# Designing a minibinder against an HTH gntR-type domain-containing protein

Target sequence: MLDLDHLEKAQRISLTMQVEISLKGALITGSLKPGARLITKEIADKLGTSITPVREALLRLVSAGALQATPAQAFLVPEVYAGTL

Starting binder: SSLREELLEIFKGMATEQLVGNIFMLKNKIKKKGGVSKESEKKLNELNEKGAEYYKQGKKEKALEAYAEFVLILMKESPEYRKEIRKKFKIPQ

Predicted structure:
Amino acid sequence: MLDLDHLEKAQRISLTMQVEISLKGALITGSLKPGARLITKEIADKLGTSITPVREALLRLVSAGALQATPAQAFLVPEVYAGTL
Amino acid sequence: SSLREELLEIFKGMATEQLVGNIFMLKNKIKKKGGVSKESEKKLNELNEKGAEYYKQGKKEKALEAYAEFVLILMKESPEYRKEIRKKFKIPQ
């Protein structure tokens, strides 16, 4: 039997990676300004993808210190870099 | 080709992450709205994935080449996407 779980997981990882790179691009270019509040569904709609890879990418950016998680399923672009540099 | 060279030059002037995101959005739009043959859509999906993987590997020049080919195929096959791409990437008429 083919390992369908492995194939499906690899495809999902690729989507999350592409969303993460896209959001980094928006941060680098200033399209996402300090203080901006990021709503997962709005990002998913804009990128033309589902909510799941967007939420995963946003959480990875929080872990990297590029964003802050807030209550109520929102993310904040920090005014000052607060990562683990 | 001249258009390919122009695209590569434009893409070199962009933040690569911005280019990755723009191509990702085009790929998702094609999936939702169509506008190209199924054979071309398969090739375009492969090029998007290849470009993102090359970027992840730090192979920026190869990523740009994959994305230039993506855009060339799409521009040749669809007048509607051609117009959108020229506006998005500020390509001269």

Every structure and binding outcome described here is a computational prediction, not a measurement.

## The contact face of helix 2

Trial 1 makes F24V in the binder's helix 2, where the phenylalanine rests against target L15, Q18 and V19. In predicted binding, this is a step backward from the starting design, our first incumbent. No reliable pose emerges; valine is probably too short to cover that patch.

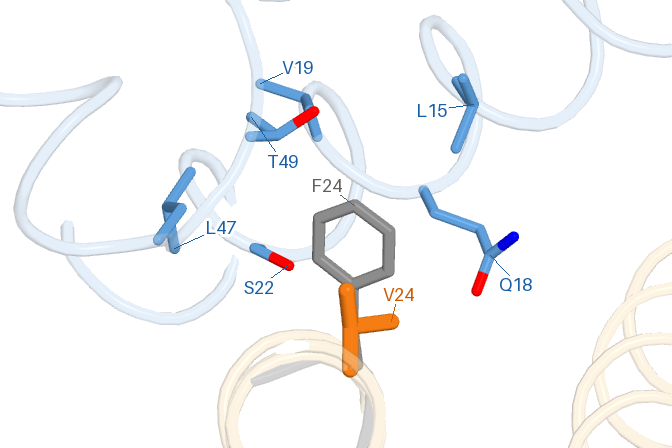
F24V overlaid on the earlier pose near target L15, Q18 and V19, with the old side chain gray, the new one orange and target residues blue. The close-ups each come from a single predicted structure, whose polar contacts are dashed; some don't hold up in repeat predictions, and the text doesn't count them.

Trial 2 tries G21N, at a helix 2 glycine that just grazes target S22. The substitution reduces predicted affinity. The binder finds no convincing placement, perhaps because the surfaces approach too closely here to admit asparagine.

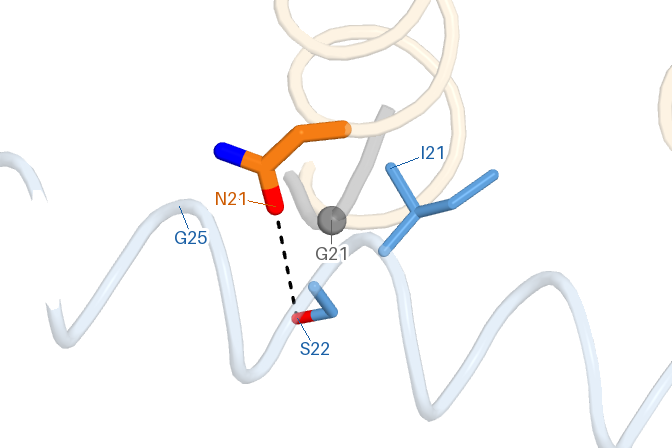
G21N beside target I21, S22 and G25.

Trial 3 is E17Y, replacing a glutamate that lies across target I21 and I28. Tyrosine appears unfavorable to modelled binding. The pose becomes uncertain, and I suspect a rigid ring fits less easily between these isoleucines than a flexible chain.

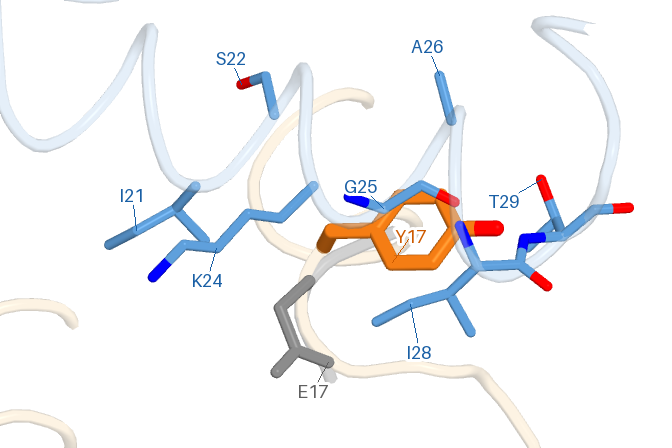
E17Y overlaid on the earlier pose near target I21, K24 and I28.

Trial 4 combines E17R, Q18A, M25R and K27L along helix 2. Binder E17 contacts target I21 and I28, Q18 meets target T29, M25 meets target L47, and K27 brushes target L15. Predicted binding falls behind the incumbent's, with no dependable pose. Putting arginine against hydrophobic residues may be costly, but no single substitution can be blamed.

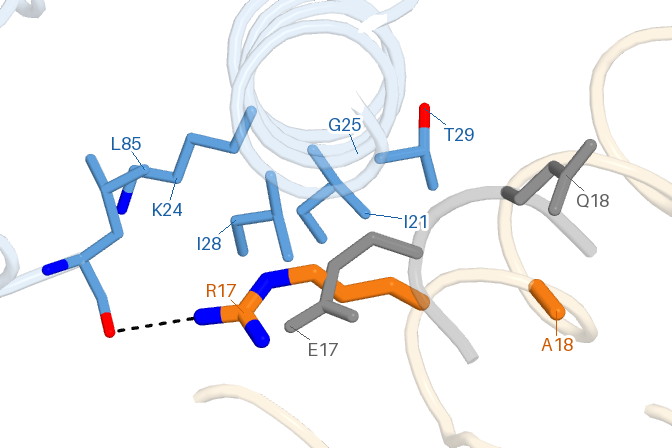
E17R and Q18A near target I21, K24, I28 and T29.

Trial 5 places F24I against target L15, Q18 and V19, the phenylalanine's partners. Computed affinity drops, and the complex is poorly defined. Hydrophobicity alone seems insufficient: isoleucine lacks the ring's reach and flat face.

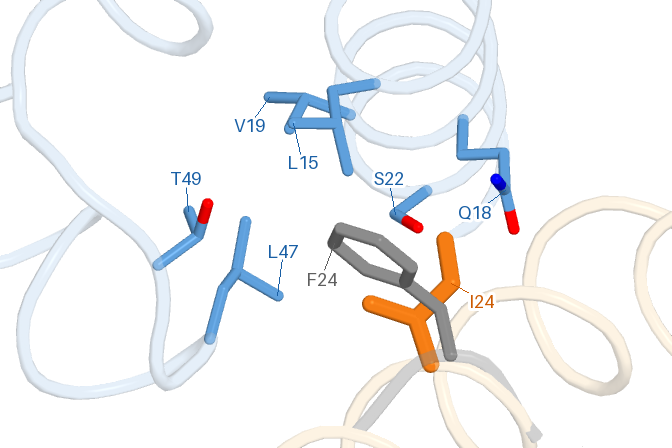
F24I overlaid on the earlier pose near target L15, Q18 and V19.

## Helix 3 and the loop before helix 2

Trial 6 brings together E17G, Q18I and V20P in helix 2 with K56R in helix 3. The original residues touch, respectively, target I21 and I28, T29, I21, and M17. The combination looks unfavorable to predicted binding and leaves no trustworthy pose. Glycine and proline both tend to destabilize helices, a plausible cause that this trial cannot isolate.

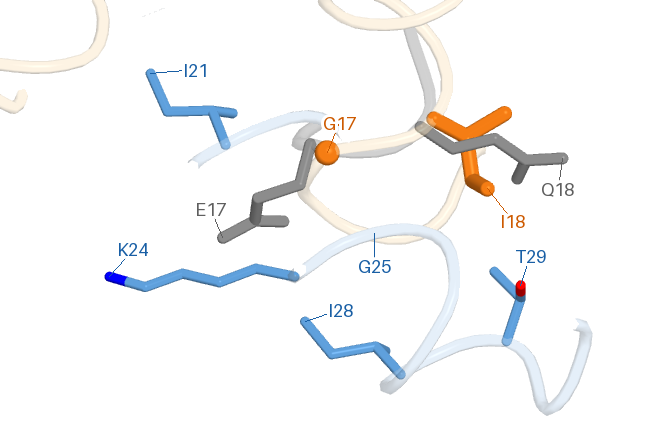
E17G and Q18I overlaid on the earlier pose near target I21, I28 and T29.

Trial 7 makes N48D, where the helix 3 asparagine hydrogen-bonds to target Q18. Modelled binding loses ground, and the docking becomes unreliable. Aspartate keeps the shape but adds charge and cannot donate a hydrogen bond, so the neutral amide probably matters.

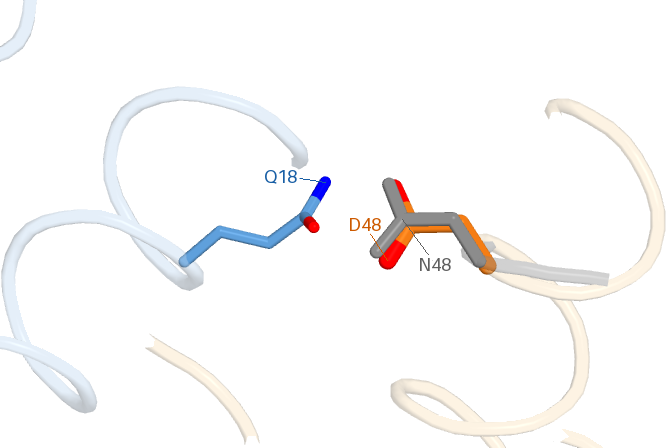
N48D overlaid on the earlier pose beside target Q18.

Trial 8 introduces A15P in the loop before helix 2, where alanine makes no consistent target contact. The substitution greatly enhances predicted affinity, and this design becomes the incumbent. The proline settles against target I28. It likely adds hydrophobic contact while stiffening the loop that leads into the binding helix.

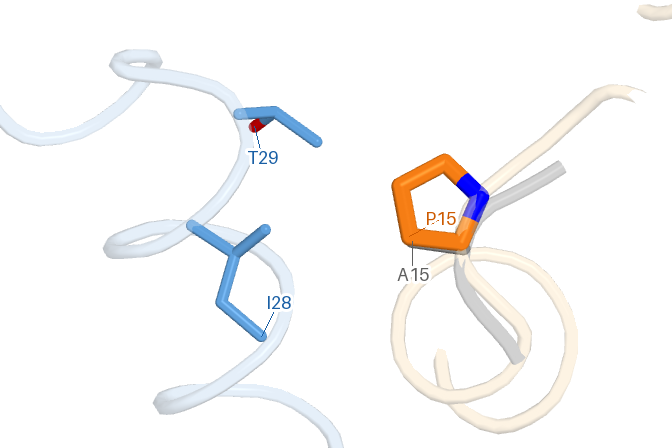
A15P beside target I28 and T29.

Trial 9 tests A52W in helix 3; the incumbent's alanine sits against target I13 and Q18. Tryptophan seems unfavorable to computed binding. It reaches target M17, Q18 and I21 but gives up I13, so its bulk may disturb the fit more than the new contacts repay.

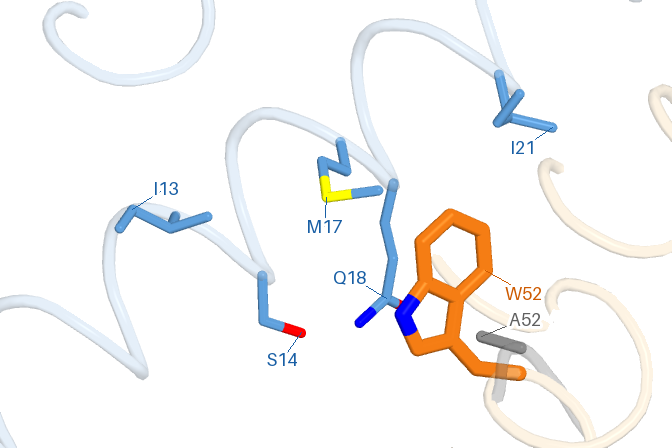
A52W among target I13, M17, Q18 and I21.

Trial 10 combines P15G, Q18E, G21Q and E49L. Binder P15 rests on target I28 and Q18 on target T29, while G21 grazes target S22 and E49, in helix 3, skims target R12, I13 and Q18. Predicted binding takes a large step backward, with no credible pose. Losing the proline and filling the glycine's space are both suspects, given the earlier trials.

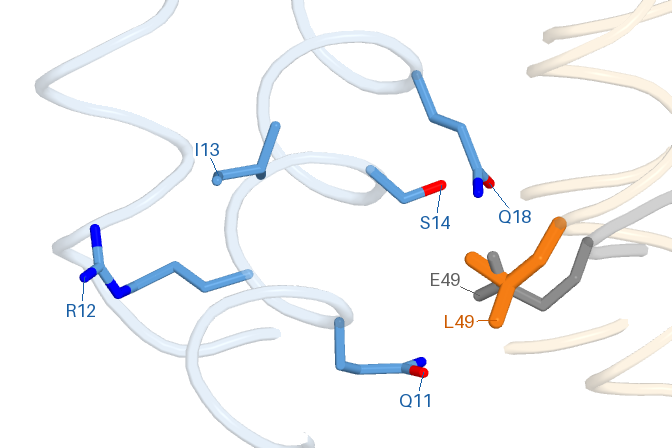
E49L near target R12, I13 and Q18.

Trial 11 reverses a charge with K56E; in the incumbent, this lysine has no stable target contact. Predicted affinity rises, and E56 is carried forward alongside P15. The glutamate lies against target M17 and I21. No salt bridge to the target appears from it, so the benefit may come from packing its aliphatic stem or from the overall change in charge.

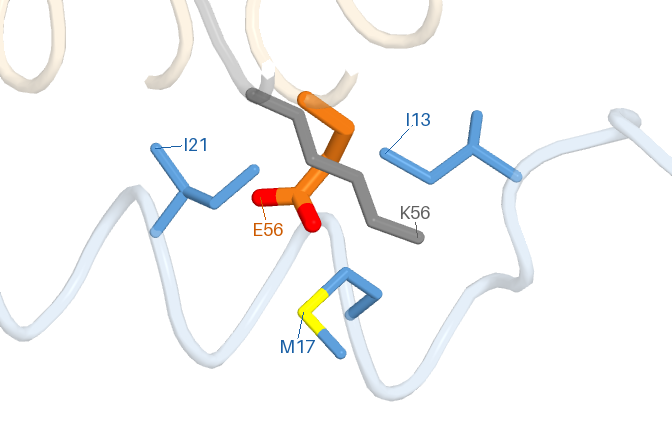
K56E near target I13, M17 and I21.

## Across both helices

Trial 12 makes E17Q, Q18R, E49L and E53Q. Binder E17 contacts target I21, K24 and I28, and Q18 contacts target T29. In helix 3, E49 forms a salt bridge with target R12, while E53 leans on target I13 and hydrogen-bonds to its backbone. The set appears strongly unfavorable to modelled binding. R18 reaches target G25 as well as T29, but Q17 retains only I21. The salt bridge, the hydrogen bond and the P15 contact with target I28 all vanish. Removing three acids and adding a base may suit this surface poorly, though the effects are inseparable.

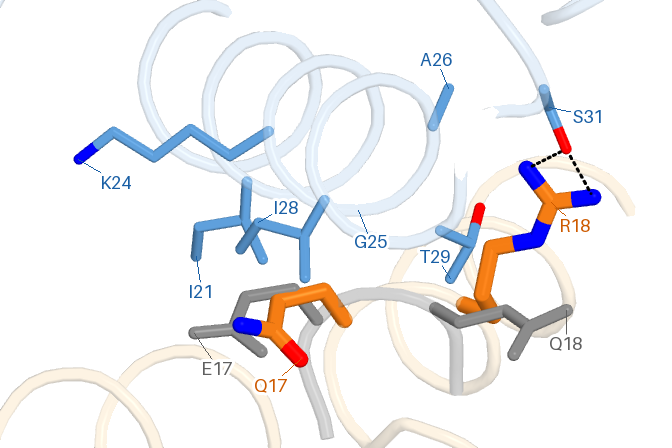
E17Q and Q18R near target I21, K24, G25, I28 and T29.

Trial 13 is F24L, with the ring now touching target T49 as well as L15, Q18 and V19. In predicted binding, it falls far behind the incumbent. No firm pose survives, suggesting that even leucine cannot fill the ring's place.

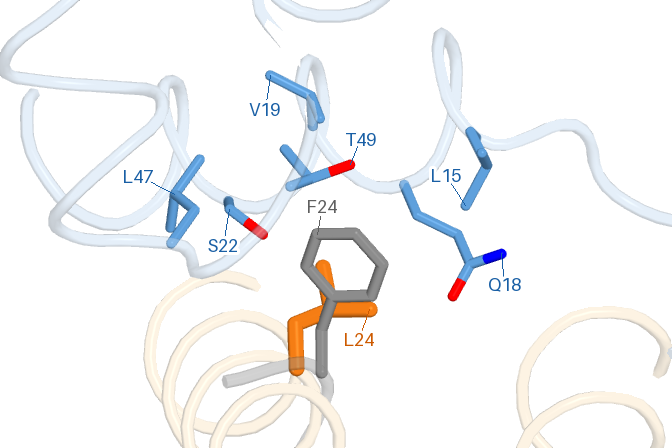
F24L overlaid on the earlier pose near target L15, Q18, V19 and T49.

Trial 14 combines Q18E, K27R, A52V and Q93N. Binder Q18 touches target T29, K27 grazes target L15, A52 meets target I13, and the C-terminal Q93 makes no lasting contact. Together they enhance computed affinity, and all four enter the incumbent. E18, R27 and N93 behave much like their predecessors, while V52 keeps target I13 and adds target Q18; E56 loses target I21. Valine may fill the space more comfortably than tryptophan did, but the credit belongs to the group.

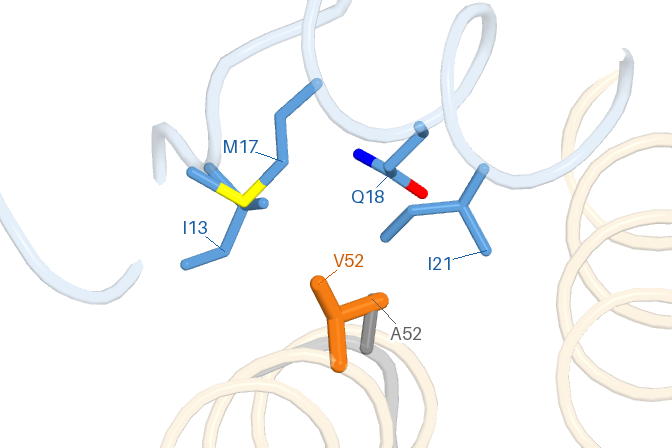
A52V among target I13, M17, Q18 and I21.

## Around target Q18 and I13

Trial 15 puts F24V into this incumbent, whose phenylalanine covers target L15, Q18 and V19. It proves strongly unfavorable to predicted binding, again without a reliable pose. The gains elsewhere apparently cannot compensate for the missing ring.

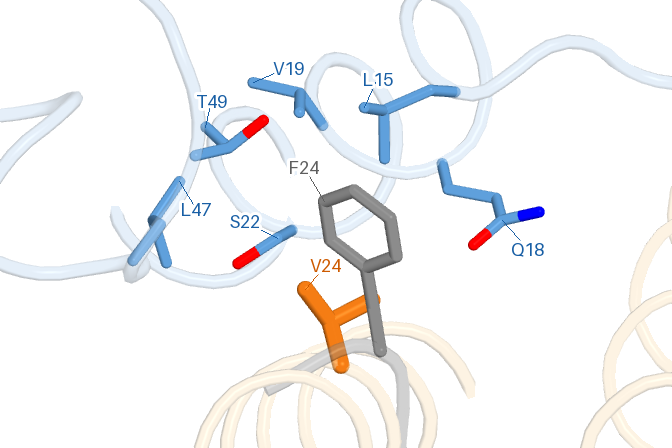
F24V near target L15, Q18 and V19.

Trial 16 tries F24L against the same three target residues. Modelled binding is much poorer than the incumbent's. This time a pose forms: leucine holds target Q18 and V19 but misses L15. Binder E17 also loses target K24, and M25 loses target K46, suggesting that the ring helps seat the whole helix.

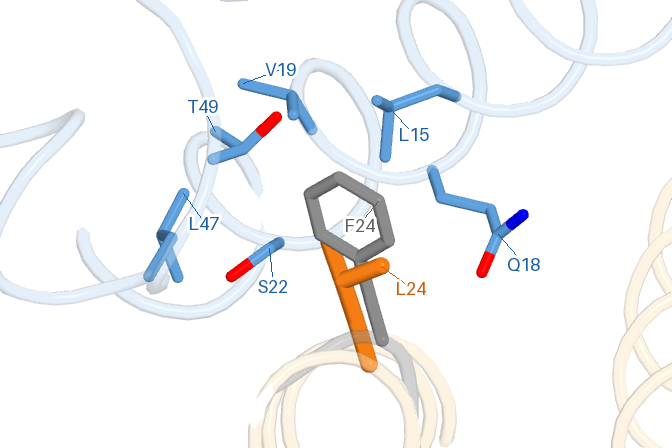
F24L near target L15, Q18 and V19.

Trial 17 makes N48H, replacing the asparagine hydrogen-bonded to target Q18. The substitution sharply reduces predicted affinity and leaves the pose unresolved. Histidine can hydrogen-bond, but its ring probably cannot reproduce the amide's geometry.

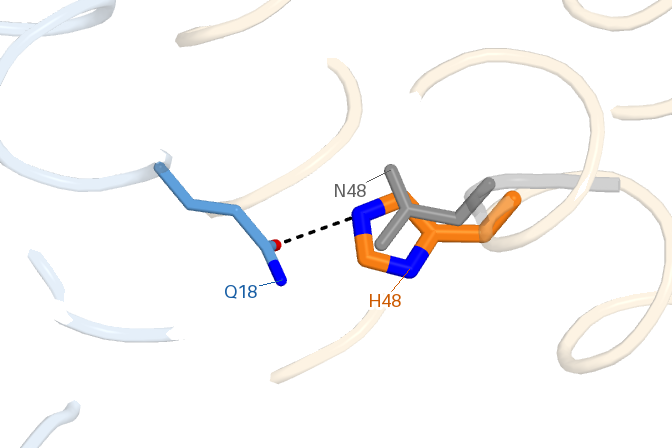
N48H beside target Q18.

Trial 18 shortens a helix 3 acid with E49D; the glutamate now only brushes target I13. This seems essentially inconsequential for computed binding, and the incumbent stays. Aspartate makes no persistent contact, but there was little to lose.

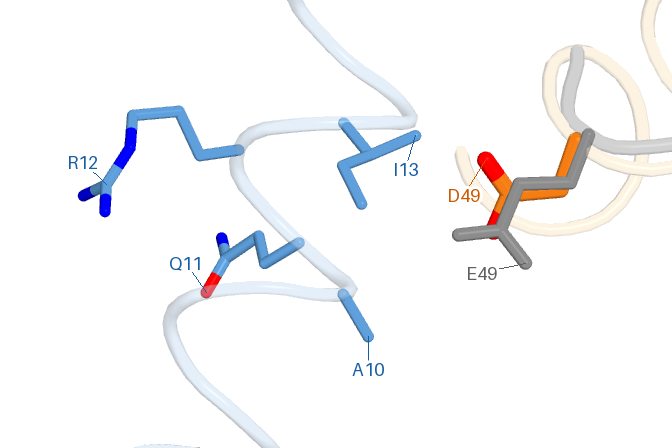
E49D near target R12 and I13.

## What this target wants

The best design comes from trial 14. It carries A15P, Q18E, K27R, A52V, K56E and Q93N, has a confidently modelled interface, and is predicted to bind far better than the start.

Final binder: SSLREELLEIFKGMPTEELVGNIFMLRNKIKKKGGVSKESEKKLNELNEKGVEYYEQGKKEKALEAYAEFVLILMKESPEYRKEIRKKFKIPN

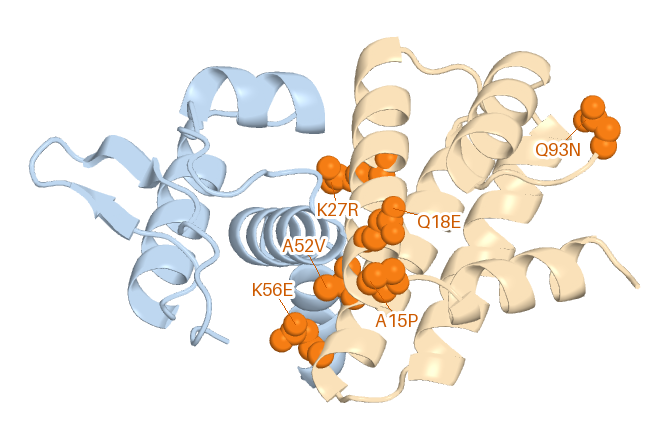
The final complex, with the target pale blue, the binder pale orange and side chains that differ from the start as orange spheres.

The predictions favor a binder that grips target Q18 with phenylalanine at position 24, which also covers target L15 and V19, and asparagine at 48, which supplies a hydrogen bond. They favor proline at 15 against target I28, glutamate at 17 across target I21, K24 and I28, and glutamate at 56 beside target M17. Binder position 21 appears best left as glycine, and 52 suits a modest side chain such as valine, while 49 accepts either acid.

The remaining contacts were not tested individually. Binder V20 and Y55 cover target I21, E18 meets target T29, and M25 meets target K46 and L47. Binder N28 hydrogen-bonds to the target L47 backbone and, with K32, rests on target G48.

The predictions argue against smaller aliphatic residues at binder position 24, aspartate or histidine at 48, asparagine at 21, and bulky aromatics at 17 or 52. Less certainly, they also discourage breaking helix 2 or stripping several acids from the binding face at once.